User: The target is a DUF6894 domain-containing protein from Sphingobium: MRICVARYFFNMQSEPDLDGTEFDSDKDAKCAAVQFAGSLLAHEPGLISASDSWRLEVADEGGTIIYALTVAANDVPPGRPSFAT

The starting binder is a nanobody: EVQLVESGGGLVQPGGSLRLSCAASGFEFSVYNMAWYRQAPGKGRELVAGIRVFGATRYADSVKGRFTISRDNAKNTLYLQMNSLRPEDTAVYYCAATRLFSLSESFVDHWGQGTLVTVSS

Where do they meet?

Expert: The site includes target strand residues F10, M12, T21 and F23, a loop from E15 to G20, and a mostly helical stretch bearing F36, L40, H43 and E44. The nanobody reaches it with all three binding loops, CDR1 to CDR3. Numbering is sequential along each chain, not an antibody scheme. All structures and binding effects here come from computation, not measurement.

User: Binder S102, in CDR3, only grazes target E15 and P16. True or false: compared with the start, S102N changes predicted binding very little.

Expert: False; predicted binding improves, and S102N is kept. The asparagine hydrogen-bonds to the backbone of target P16, probably because its amide reaches farther than serine's hydroxyl.

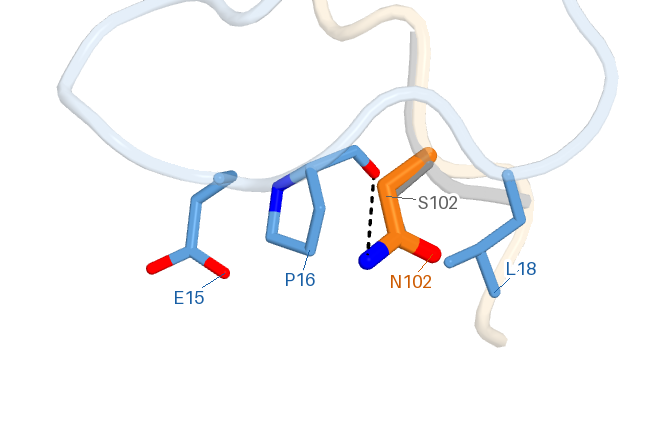
S102N beside target E15, P16 and L18, with the old side chain gray, the new one orange and target residues blue. The close-ups each come from a single predicted structure, whose polar contacts are dashed; the discussion ignores those that don't recur across predictions.

User: Binder R52, in CDR2, forms a salt bridge with target D17, while F101, in CDR3, rests against target F10, D17 and F36. Tighter or looser binding after R52N with F101L?

Expert: Looser, by prediction, so the pair is dropped. N52 trades the salt bridge for a hydrogen bond to target T21. L101 keeps the same partners, but binder Y32 and R99 lose packing against target E44 and L40, respectively. Either mutation could be responsible.

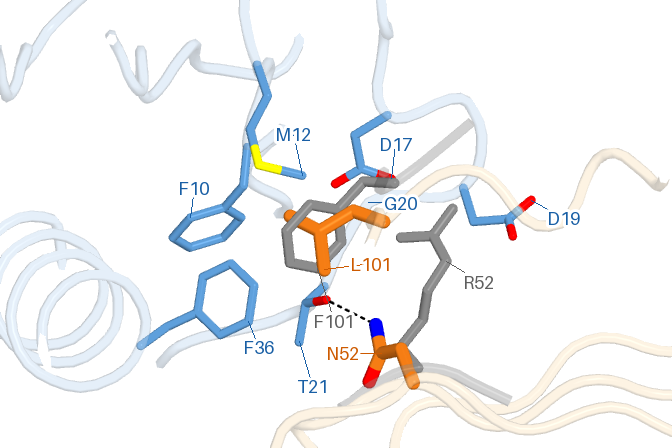
R52N and F101L with target residues including F10, D17, T21 and F36.

User: Binder R58, in CDR2, pairs with the charge of target D19, and L100, in CDR3, lies against target M12 and E15. Should I expect R58K with L100S to boost binding?

Expert: Yes, a large boost is predicted, making this the best design so far. K58 preserves the salt bridge, and S100 hydrogen-bonds to target E15. Binder R52 also gains target G20 and T21, and binder R99 gains target M12. A small hydroxyl plausibly suits the acidic glutamate better than leucine does, though neither mutation is tested alone.

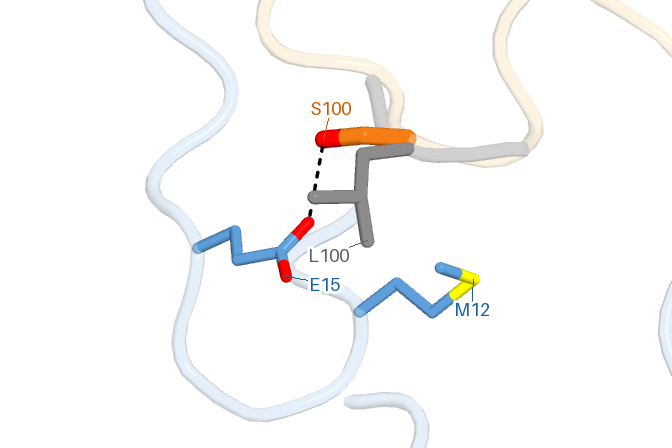
L100S beside target M12 and E15.

User: Binder R99, in CDR3, touches target M12, L40 and L47 and makes a salt bridge with E44. Pick the word for the R99Y design's predicted binding: stronger or weaker?

Expert: Weaker, so arginine stays. Tyrosine keeps the hydrophobic contacts but loses the salt bridge. Arginine seems to do two jobs, packing with its long stem and pairing with its charged tip.

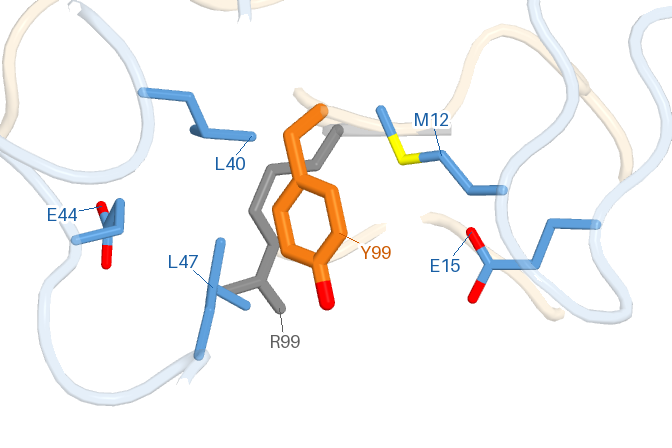
R99Y among target M12, E15, L40, E44 and L47.

User: Binder R52 contacts target D17, G20 and T21. Its CDR2 neighbour F54 nestles among target F10, T21, F23, A32 and F36. What does R52S with F54I do to binding?

Expert: It greatly weakens predicted binding, and neither is kept. S52 makes no lasting contact, and I54 misses target A32 and F36. Isoleucine appears too short to span from the strands to the helix, although both losses may contribute.

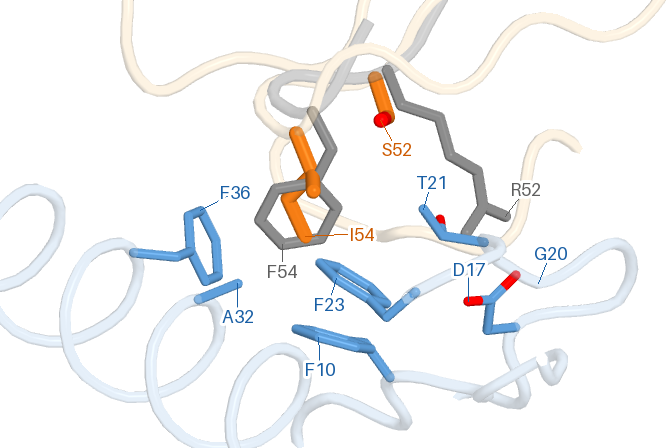
R52S and F54I with target residues including D17, T21, F23, A32 and F36.

User: Binder S30 in CDR1 and T98 in CDR3 have no stable target contacts, while R52 still engages target D17, G20 and T21. True or false: combining S30R, R52N and T98N changes binding very little.

Expert: False; modelled binding improves, and all three carry forward in the best design so far. N52 retains only a hydrogen bond to target T21, and R30 and N98 make no lasting contact. Binder A56 now packs against target T21, and binder S100 against target E15. That may offset the lost salt bridge, but the contacts don't clearly explain the gain.

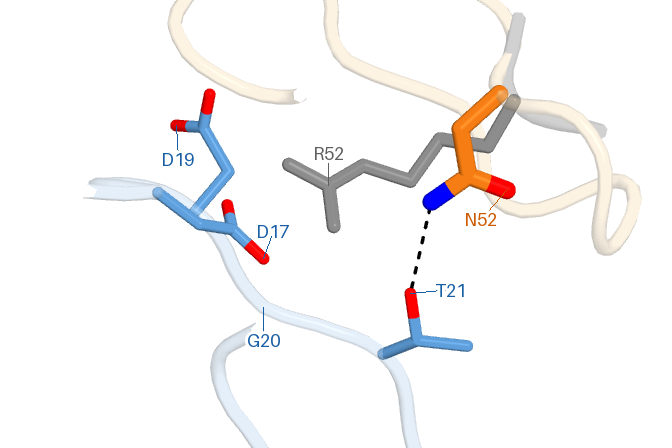
R52N near target D17, D19, G20 and T21.

User: Binder E28, in CDR1, leans on target H43, and binder F101 on target F10, D17 and F36. Tighter or looser after E28S with F101L?

Expert: Much looser in the prediction, so both are discarded. S28 still meets target H43, but L101 loses target F36, and binder R99 loses target L40. Both designs containing F101L decline, which suggests the aromatic ring matters.

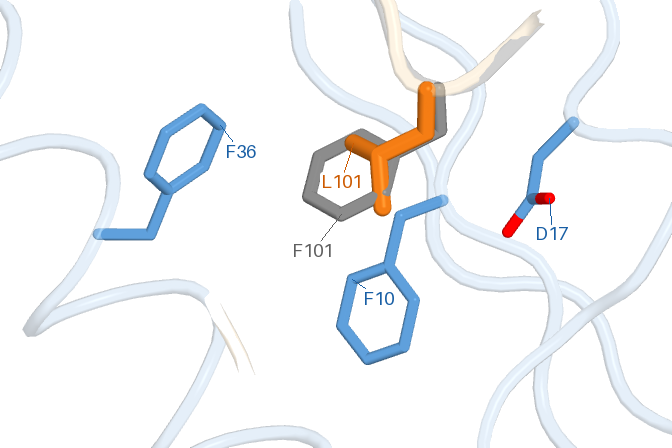
F101L beside target F10, D17 and F36.

User: Binder V31, in CDR1, touches target S39 and L40. Should I expect a boost from V31L plus F101M, which replaces that same ring?

Expert: No, a decline is predicted, and neither is kept. L31 adds target F36 and H43, and binder R30 hydrogen-bonds to that histidine. However, M101 loses target F36, and binder Y32 and R99 shed some packing. The added contacts may not compensate for the missing ring.

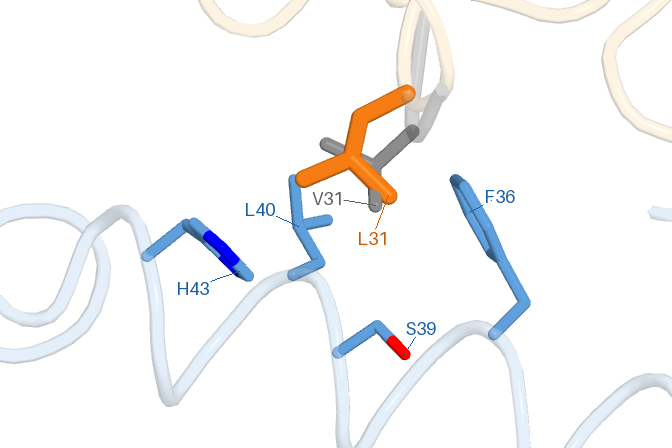
V31L against target F36, S39, L40 and H43.

User: Binder Y32, in CDR1, hydrogen-bonds to target E44, binder R99 pairs with the same glutamate, and binder F54 sits in the target's aromatic cluster. Stronger or weaker with Y32F, F54S and R99G together?

Expert: Far weaker, as computed, so the design is set aside. It has no reliable predicted placement on the target, so its contacts can't be read. Removing a hydroxyl, a ring and a charged side chain probably strips away too many anchors at once.

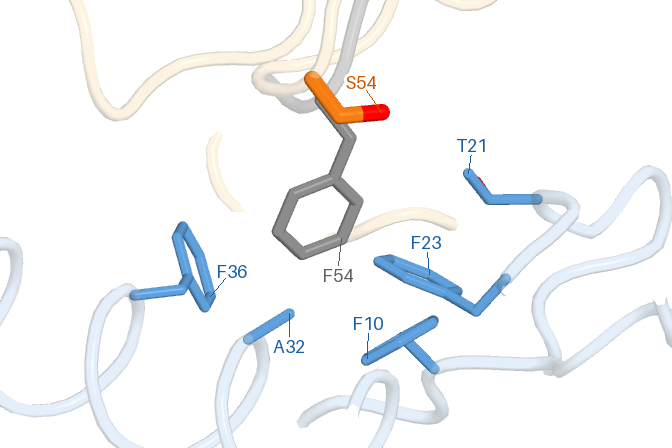
F54S, with the variant laid onto the earlier design's pose, near target F10, T21, F23, A32 and F36.

User: Binder N98 has no lasting contact with the target. What does reverting it, N98T, do to binding?

Expert: Nothing notable; predicted binding holds steady, and N98 stays. Threonine finds no partner either, though binder S100 loses its packing against target E15. The earlier gain therefore probably owes more to S30R, R52N or both.

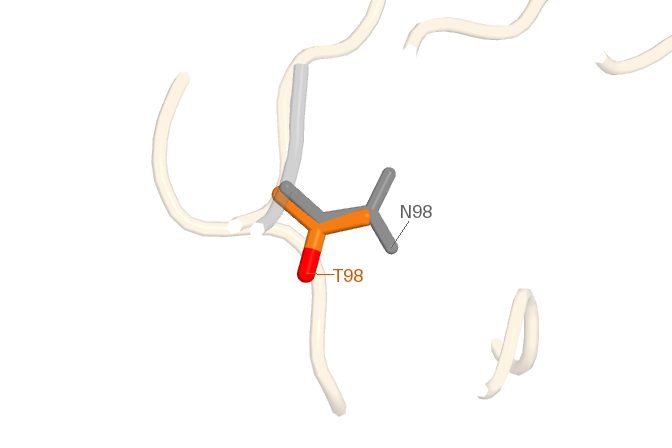
N98T, with no target residue close enough to draw.

User: Binder F54 and F101 both touch target F10 and F36, and binder S100 hydrogen-bonds to target E15. True or false: compared with the best design so far, F54L, S100Q and F101W together change binding very little.

Expert: False; predicted binding deteriorates sharply, and none is kept. L54 loses target T21 and F36. Q100 touches target M12 and E15 without the hydrogen bond, while W101 keeps phenylalanine's partners. The losses point toward positions 54 and 100, without clearing the tryptophan.

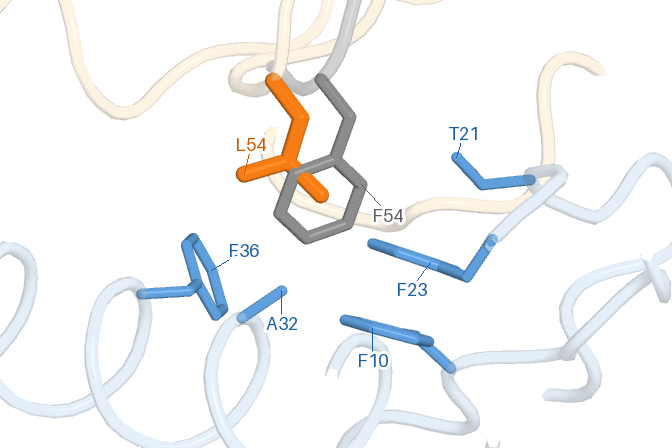
F54L among target F10, T21, F23, A32 and F36.

User: Binder E28 rests on target H43. In CDR3, L103 brushes target D19 and F107 lies against target E15. Tighter or looser after E28T, L103Y and F107A?

Expert: Neither, really, by prediction, so the best design so far stands. T28 keeps target H43, while Y103 and A107 only skim their respective partners. Binder S100 and N102 pick up some packing. The three mutated positions look tolerant, unless their effects cancel.

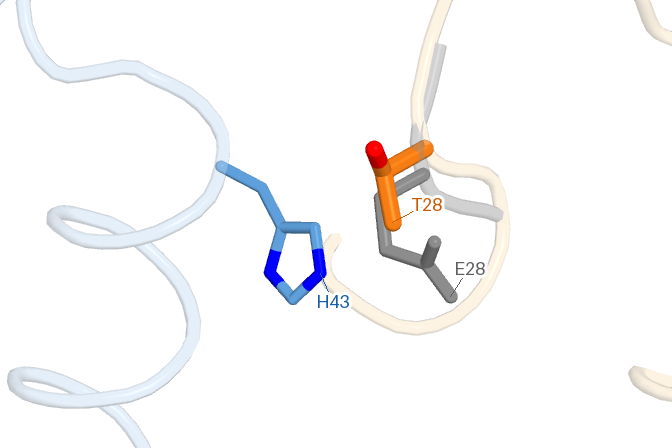
E28T beside target H43.

User: Should I expect F107H alone, changing the binder ring that lies against target E15, to boost binding?

Expert: No, expect no change, and F107 remains. Histidine keeps the packing and adds a hydrogen bond to target E15. That bond may merely replace ones both groups would make with water.

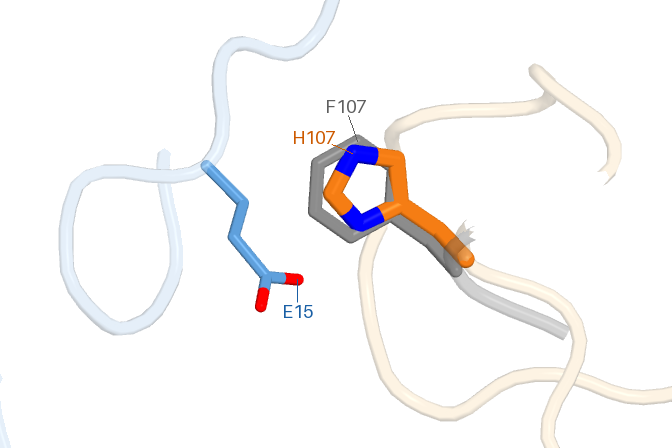
F107H beside target E15.

User: Binder F54 spans the aromatic cluster, and binder R99 contacts target M12, L40, E44 and L47. Which word fits binding with F54M and R99Y: stronger or weaker?

Expert: Weaker, by a wide predicted margin, so both are dropped. M54 loses target A32 and F36. Y99 keeps the packing but offers target E44 a hydrogen bond instead of a salt bridge. R99Y already hurts alone in an earlier design, and losing the ring at 54 probably compounds that.

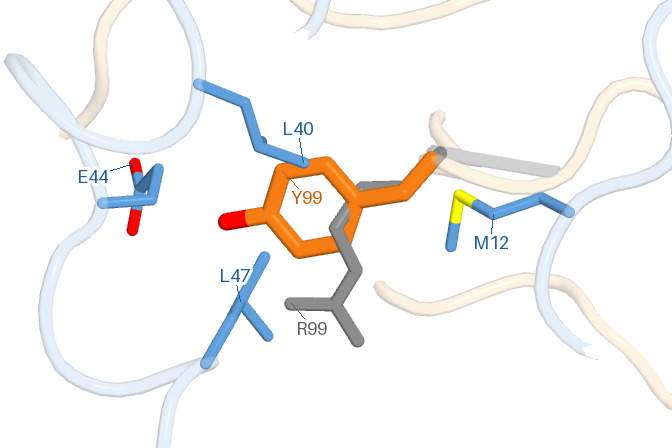
R99Y among target M12, L40, E44 and L47.

User: Binder Y32, K58 and N102 make polar links to target E44, D19 and the P16 backbone, respectively. What do Y32N, K58G and N102Y together do to binding?

Expert: They weaken it severely in the model, and none carries forward. N32 and G58 lose steady contact. Y102 lies along target D17, L18 and D19 without the old backbone bond, and binder S100 loses its hydrogen bond to target E15. A new bond from the binder's L103 backbone to target D19 apparently cannot replace so many polar links.

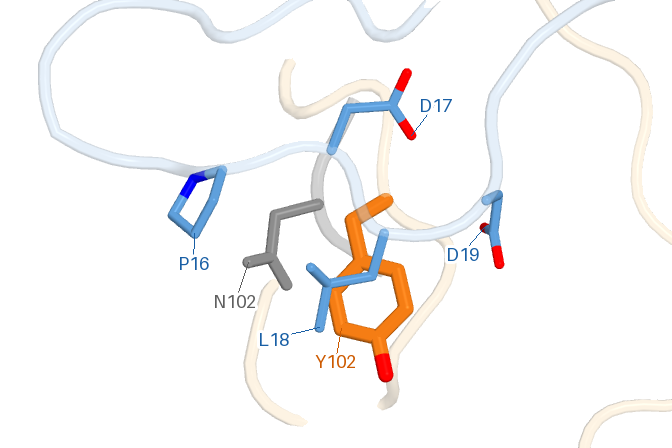
N102Y along target P16, D17, L18 and D19.

User: Binder K58 pairs with target D19, and binder S100 bonds to target E15. Stronger or weaker with K58G and S100F?

Expert: Much weaker, the prediction says, so neither is adopted. G58 loses the salt bridge, and F100 presses against target M12, Q13 and E15 with no hydrogen bond. Binder R99 also loses its salt bridge, and binder N102 its backbone bond, suggesting that the bulky ring displaces its neighbours.

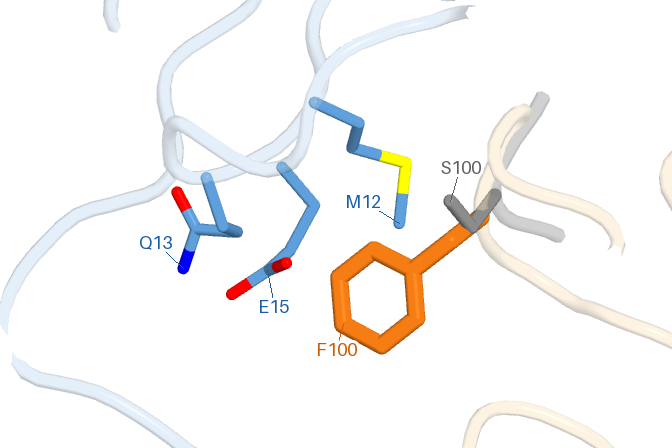
S100F against target M12, Q13 and E15.

User: Binder N102 hydrogen-bonds to the target's P16 backbone. True or false: reverting it with N102S changes binding very little.

Expert: False; computed binding deteriorates, so N102 stays. Serine touches target L18 and binder L103 settles against target D19, but the backbone bond disappears. Single mutations in both directions now support that bond's value.

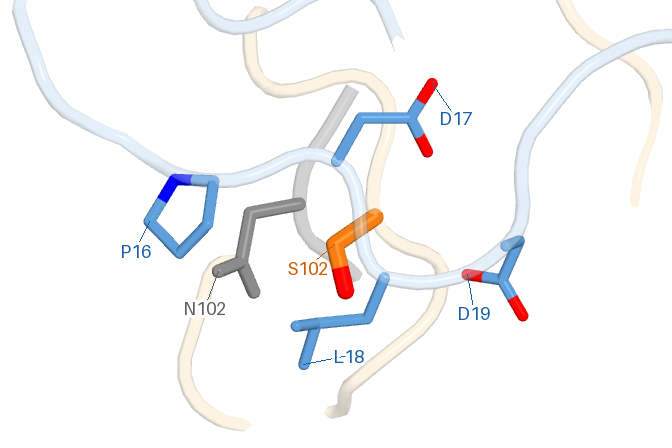
N102S near target P16, D17, L18 and D19.

User: Binder V31 sits against target S39 and L40. Tighter or looser after V31I?

Expert: Neither; predicted binding is about equal, and valine is retained. Isoleucine also reaches target H43, while binder S100 loses packing against target E15. As with leucine, extra bulk here brings no evident benefit.

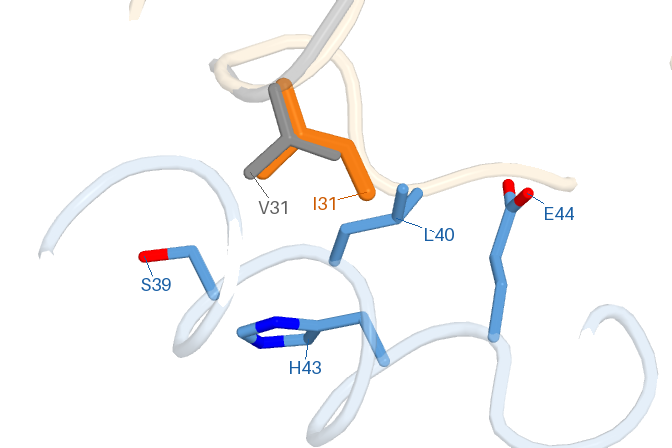
V31I beside target S39, L40, H43 and E44.

User: Binder Y32 bonds to target E44, and V53, in CDR2, touches target F36. Should I expect Y32N with V53I to boost binding?

Expert: No, expect a decline; neither is kept. N32 hardly reaches target E44. I53 still touches target F36, but binder F54 no longer does. Asparagine may be too short, or isoleucine may crowd its neighbour, or both.

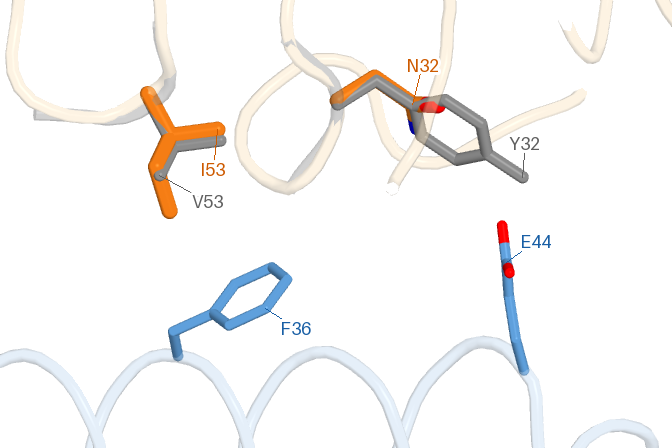
V53I and Y32N with target F36 and E44.

User: Which design is best overall?

Expert: The one carrying S30R, R52N, R58K, T98N, L100S and S102N: EVQLVESGGGLVQPGGSLRLSCAASGFEFRVYNMAWYRQAPGKGRELVAGINVFGATKYADSVKGRFTISRDNAKNTLYLQMNSLRPEDTAVYYCAANRSFNLSESFVDHWGQGTLVTVSS

It is predicted to bind far better than the start, with a confidently modelled interface.

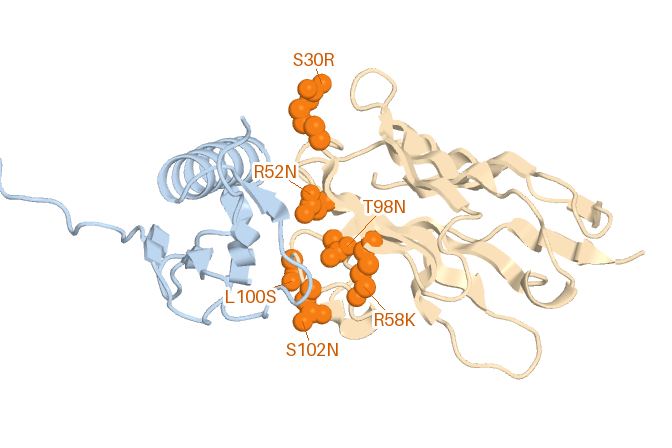
The whole final complex, with the target pale blue, the binder pale orange and side chains that differ from the start as orange spheres.

User: What does this target want from a binder?

Expert: The predictions favor phenylalanines at binder positions 54 and 101, against the hydrophobic patch around target F10 and F36. Around that core they favor partners for the target's acids: binder R99 and Y32 for E44, a positive residue such as binder K58 for D19, and the binder's small, polar S100 for E15. Binder N102, bonding to the target's P16 backbone, is the best-isolated gain, while binder position 52 can manage with an asparagine bonded to target T21.

Binder positions 28, 98, 103 and 107 appear more forgiving, and extra contacts alone don't guarantee better predicted binding. The predictions argue against non-aromatic replacements for either core phenylalanine, removing the charge at 58 or 99, shortening Y32, or adding bulk at 100, though most of that evidence comes from combined mutations.